Interviewer: The target is bacterial large ribosomal subunit protein bL21: MYAVVVTGGKQYKVTEGDVLFVEKLDAEVDAAIELDNVLAISKDNGEFVVGKPVVEGAKVTAKVLKQGKAKKVVVFKYKPKKHYRKKQGHRQPYTKIQIEKINA

The starting binder is this nanobody: QVQLQESGGGLVQAGGSLRLSCAASGSSISNNTVGWYRQAPGKQRELVAVIVLRFTMYADSVKGRFTISRDNAKNTVYLQMDSLRPEDTAVYYCNAWHTYYRGPEYWGQGTQVTVSS

Where do they meet?

Designer: Mostly on the target's strands. CDR2 covers target Y2, V4, Q11 to K13, L39 and F48, while CDR3 reaches target V6, Q11 and V50 to P53. Numbering is sequential along each chain, not by an antibody scheme. Every structure and effect on binding here is computed, not measured.

Interviewer: Binder L53 rests on target Q11, and M57 spans target Y2, A40, I41, S42 and F48. What would you expect from L53D+M57I?

Designer: Expect stronger binding, probably, so this becomes the working design. D53 stays against Q11, which binder Y100 now also presses on, and I57 keeps only Y2 and F48. These contacts don't clearly explain the gain, and neither mutation can take sole credit.

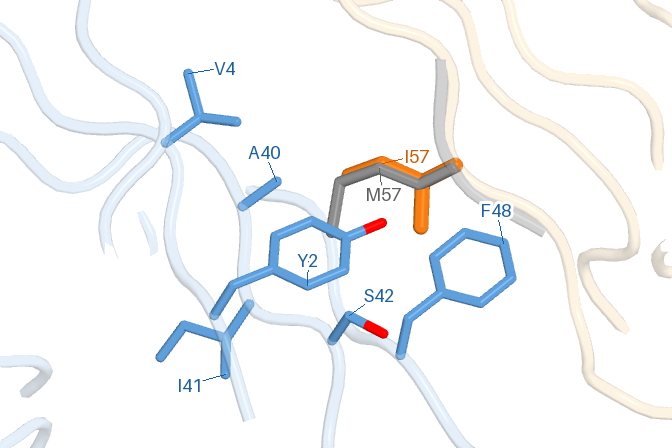
M57I, with the old side chain gray and the new one orange, beside target Y2, A40, I41, S42 and F48 in blue. The close-ups each come from a single predicted structure, whose polar contacts are dashed; the text follows the consensus of the predictions, so the two can differ.

Interviewer: Binder V50 sits against target F48. What's the likely effect of V50L?

Designer: Likely a loss in binding, so valine stays. Leucine trades F48 for the target's own V50, and binder W97 stops packing against target G51. The longer side chain may fit this space poorly.

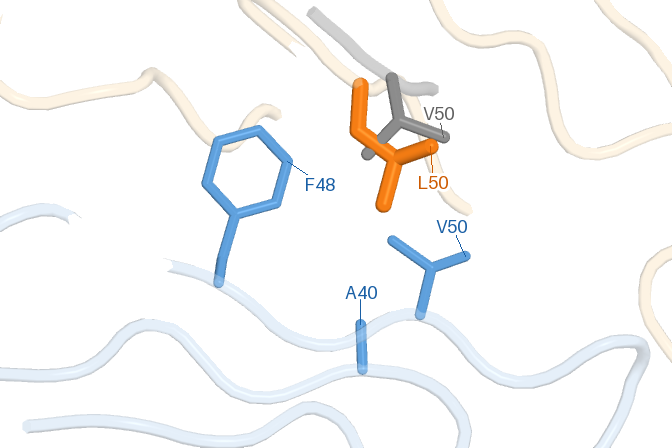
Binder V50L beside target A40, F48 and V50.

Interviewer: Binder R54 hydrogen-bonds to the backbone of target Q11, F55 covers target V4 and Q11 to K13, and H98 grazes target P53. Binder Y100 contacts target V6 and L39 and bonds to Q11. Does R54L+F55Y+H98Y+Y100F weaken or strengthen binding?

Designer: It weakens predicted binding greatly and is dropped. L54 loses steady contact and F100 loses the Q11 bond, while Y98 still grazes P53. Binder Y55 and D53 form new bonds to Q11, so rearranged hydrogen bonding there may contribute, but no single cause is isolated.

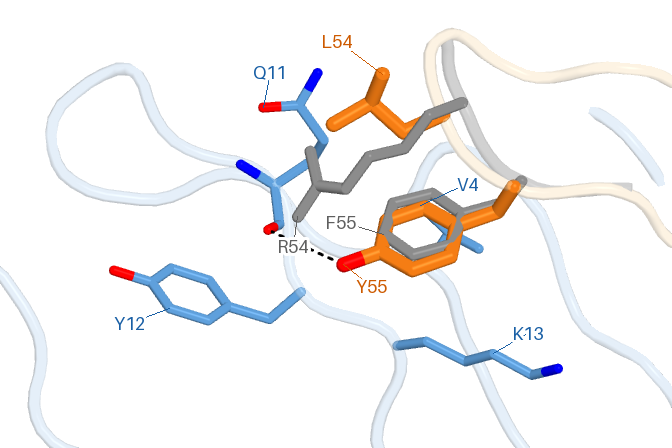
F55Y and R54L beside target V4, Q11, Y12 and K13.

Interviewer: Binder D53 touches target Q11, and Y100 touches target V6, Q11 and L39. Binder T56 brushes target Y2, and P104 has no stable partner. Any binding benefit from D53F+T56P+Y100R+P104W?

Designer: Yes, a predicted benefit, and all four enter the working design. F53 now covers V6, Q11 and L39, while R100 only skims target P53. P56 and W104 add no contacts, but binder V52 gains target V4 and binder T99 gains L39. Plausibly the new ring takes over the largely hydrophobic patch that Y100 vacates.

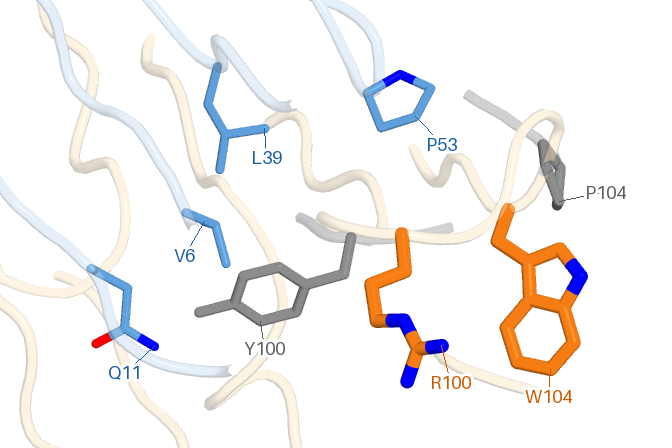
Y100R and P104W with target V6, Q11, L39 and P53.

Interviewer: Binder F55 lies across target V4 and Q11 to K13, and N95 hydrogen-bonds to target K52. Should I expect F55M+N95V to boost binding?

Designer: No, expect a steep decline; we keep neither. This mutant can't be placed reliably on the target, so its contacts are unknown. Removing both a ring and a polar partner may loosen two parts of the interface at once.

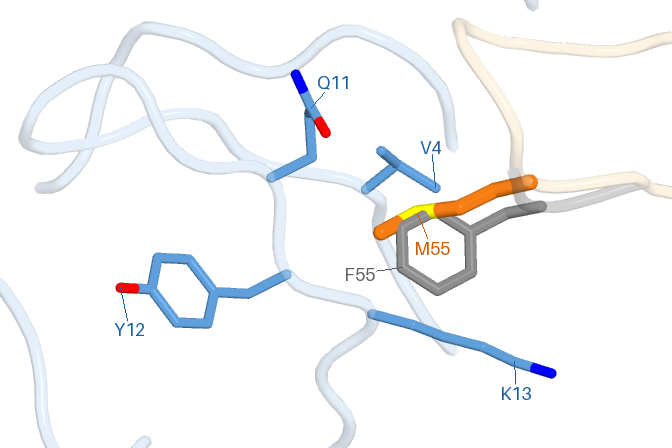
F55M with target V4, Q11, Y12 and K13.

Interviewer: Binder A59 now only brushes target F48. What would you expect from A59L?

Designer: Expect roughly unchanged binding, so alanine stays. Leucine just skims target G46 and F48, apparently burying too little to matter.

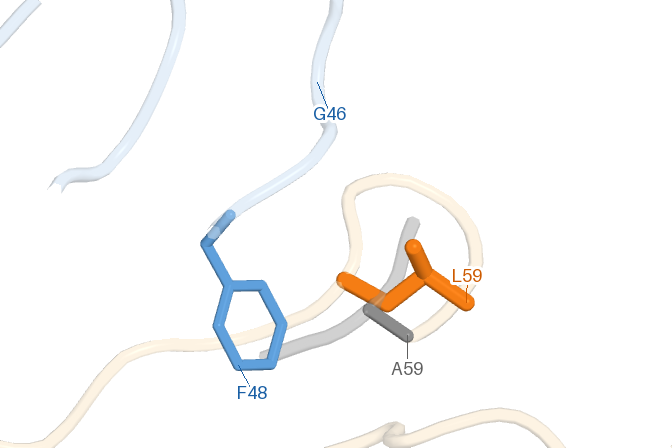
A59L beside target G46 and F48.

Interviewer: Binder E105 lies against target K52 and forms a salt bridge with it. What's the likely effect of E105T?

Designer: Likely a large loss in binding, so glutamate remains. Threonine, short and uncharged, hardly reaches the lysine. The missing salt bridge is the probable cause, though binder V52 and T99 also lose contacts.

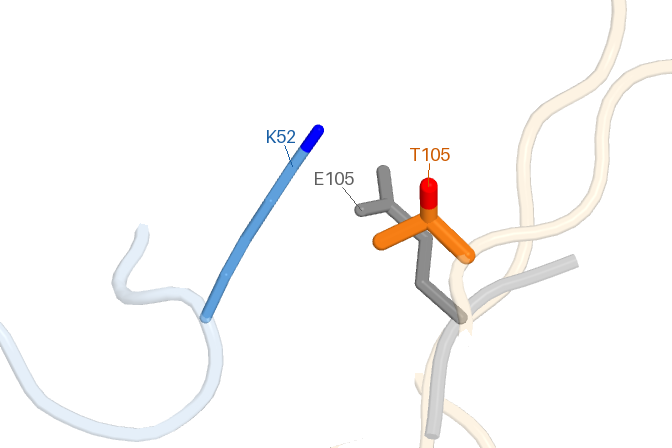
E105T beside target K52.

Interviewer: Binder F53 covers target V6, Q11 and L39. Does F53L weaken or strengthen binding?

Designer: It weakens it in the prediction, so F53 stays. Leucine holds Q11 and L39 but misses V6, and binder L47 slips off target V50. The broader ring seems to fill this patch better.

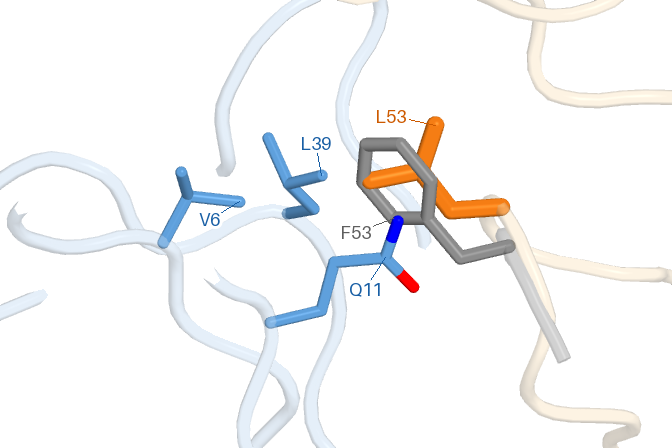
F53L beside target V6, Q11 and L39.

Interviewer: Binder V52 nestles against target V4 and L39. Any binding benefit from V52P?

Designer: None. It's predicted to be a serious liability and is discarded. Proline only grazes target Q11 and L39, and binder F53 and T99 both lose L39. Its constrained backbone may distort CDR2.

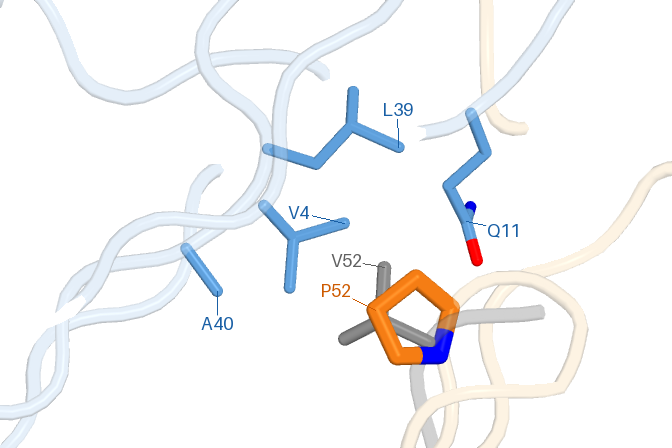
V52P beside target V4, Q11, L39 and A40.

Interviewer: Binder I57 touches target Y2 and F48. Should I expect the reversal, I57M, to boost binding?

Designer: No, expect no real change, and I57 stays. Methionine regains target A40, I41 and S42, which suggests those extra contacts are worth little.

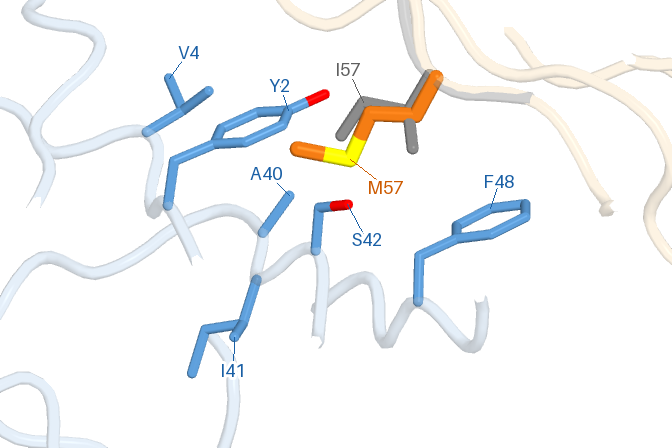
I57M beside target Y2, A40, I41, S42 and F48.

Interviewer: Binder T99 rests on target L39, while binder P56, Y58 and Y101 brush target Y2, F48 and P53 respectively. What would you expect from P56E+Y58D+T99V+Y101D?

Designer: Expect much weaker binding, so none is kept. V99 leaves L39 and just grazes P53, D101 has no lasting contact, and E56 and D58 remain marginal. Lost packing could matter, as could three new negative charges near largely nonpolar surface.

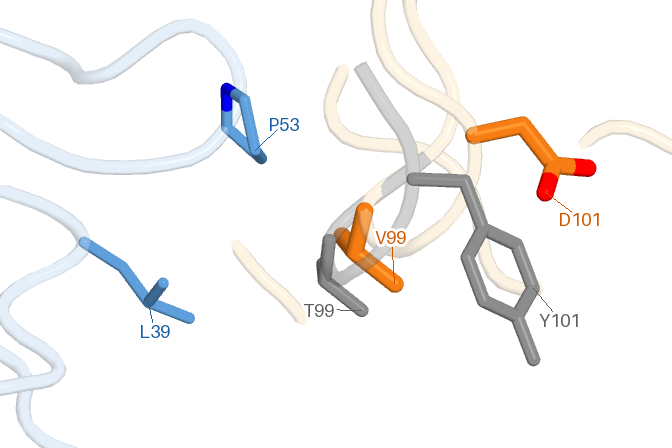
T99V and Y101D with target L39 and P53.

Interviewer: Binder V52 contacts target V4 and L39, and F55 covers target V4 and Q11 to K13. What's the likely effect of V52L+F55G?

Designer: Likely a large loss, leaving the working design unchanged. L52 keeps only V4, G55 loses steady contact, and binder I57, D60 and W97 each shed a contact. Glycine probably leaves the ring's patch bare, though leucine may share the blame.

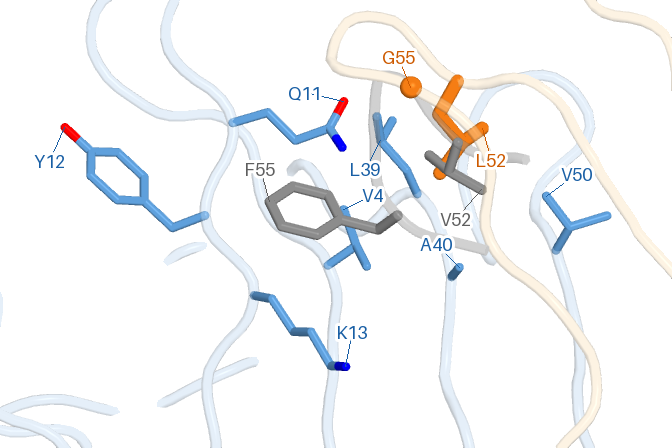
V52L and F55G with target V4, Q11, Y12, K13 and L39.

Interviewer: Binder F55 has that same patch, and W97 lies along target V50, G51 and K52, bonding to the G51 backbone. Does F55Q+W97F weaken or strengthen binding?

Designer: It sharply weakens modelled binding, so both are dropped. Q55 retains only target V4 and K13. F97 loses target V50 and, lacking tryptophan's ring NH, the backbone bond. Binder N95 also loses its bond to K52. Either mutation could be costly.

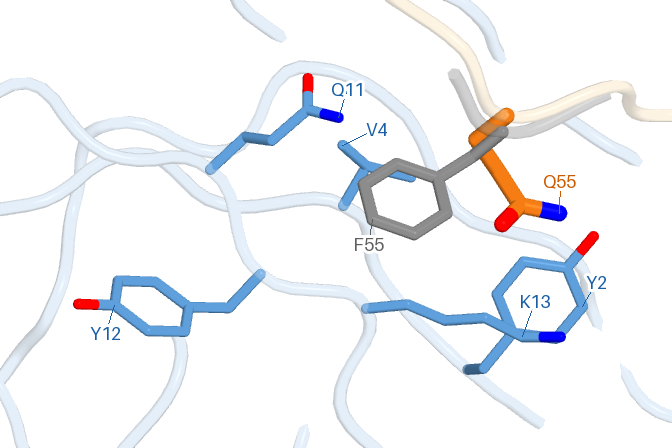
F55Q with target V4, Q11, Y12 and K13.

Interviewer: Binder N32, in CDR1, makes no consistent contact with the target. Any binding benefit from N32Y?

Designer: Yes, a predicted benefit, and it joins the working design. Tyrosine makes no consistent contact either, so the contacts don't explain this gain.

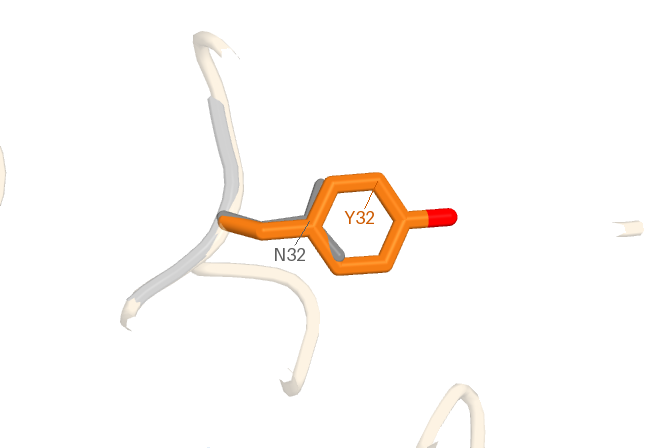
N32Y, with no target residue close enough to be drawn.

Interviewer: Binder Y101 lightly touches target P53. Should I expect Y101D alone to boost binding?

Designer: No, expect a decline, so tyrosine stays. Aspartate still skims P53, but binder L47, N95 and T99 lose their hold on target V50, K52 and L39 respectively. The tyrosine may help position CDR3.

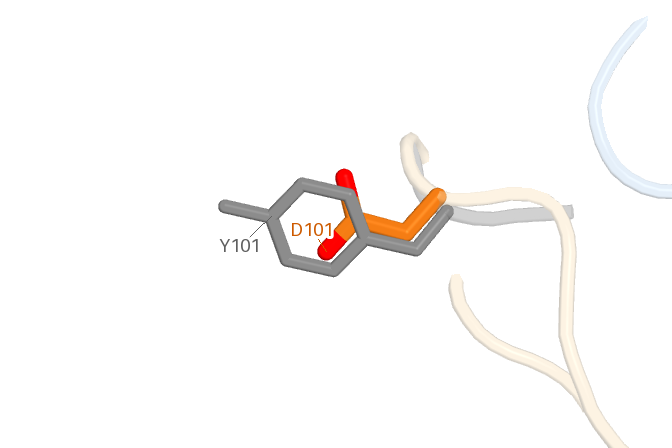
Y101D, with no target residue near enough to be shown.

Interviewer: Binder V50 contacts target F48 and V50, and F55 covers target V4 and Q11 to K13. Binder I57 meets target Y2 and F48, and R100 brushes target P53. What would you expect from V50I+F55Y+I57V+R100P?

Designer: Expect far weaker binding, and the mutant is set aside. It has no trustworthy bound arrangement, so contacts can't explain the loss. Small changes in fit may add up, or proline may strain CDR3.

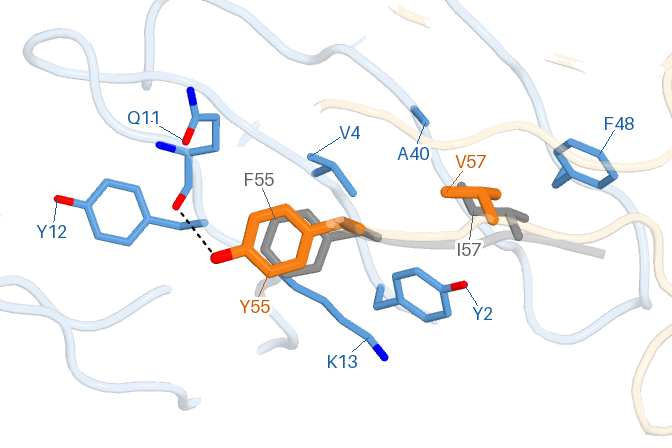
F55Y and I57V with target Y2, V4, Q11, Y12, K13 and F48.

Interviewer: Which design comes out best overall?

Designer: The one carrying N32Y+L53F+T56P+M57I+Y100R+P104W relative to the start. It is predicted to bind far better, with a confidently modelled interface: QVQLQESGGGLVQAGGSLRLSCAASGSSISNYTVGWYRQAPGKQRELVAVIVFRFPIYADSVKGRFTISRDNAKNTVYLQMDSLRPEDTAVYYCNAWHTRYRGWEYWGQGTQVTVSS

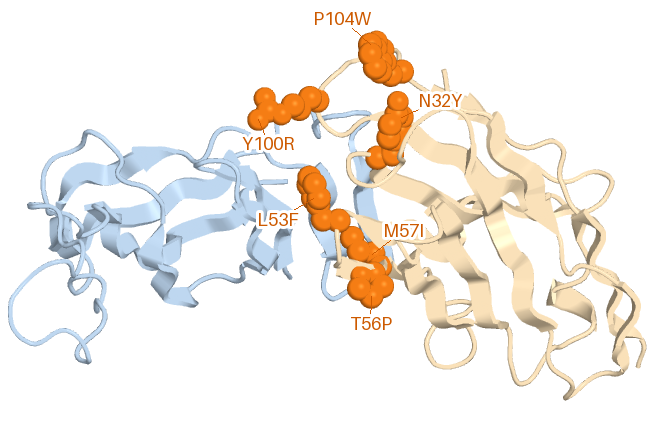
The final complex, with the target pale blue, the binder pale orange and side chains that differ from the start as orange spheres.

Interviewer: So what does this target want from a binder?

Designer: The predictions favor hydrophobic cover from CDR2 across the target's strands. That means valine at binder position 52 against target V4 and L39, and phenylalanine at 53 against target Q11 and L39. They also favor keeping binder F55 over target V4 and Q11 to K13: every mutant replacing it fares far worse, though each carries other mutations too. Around target F48, binder L47 supplies framework contact, position 50 prefers valine to leucine, and 57 accepts isoleucine or methionine.

Around target K52, they favor polar partners: a salt bridge from binder E105 and hydrogen bonds from binder N95 and Y37, with W97 alongside bonding to the target G51 backbone. Tyrosines at binder 32 and 101 are favored despite little direct contact. The things to avoid are proline at 52, shrinking 53 to leucine, aspartate at 101 and losing the salt bridge at 105.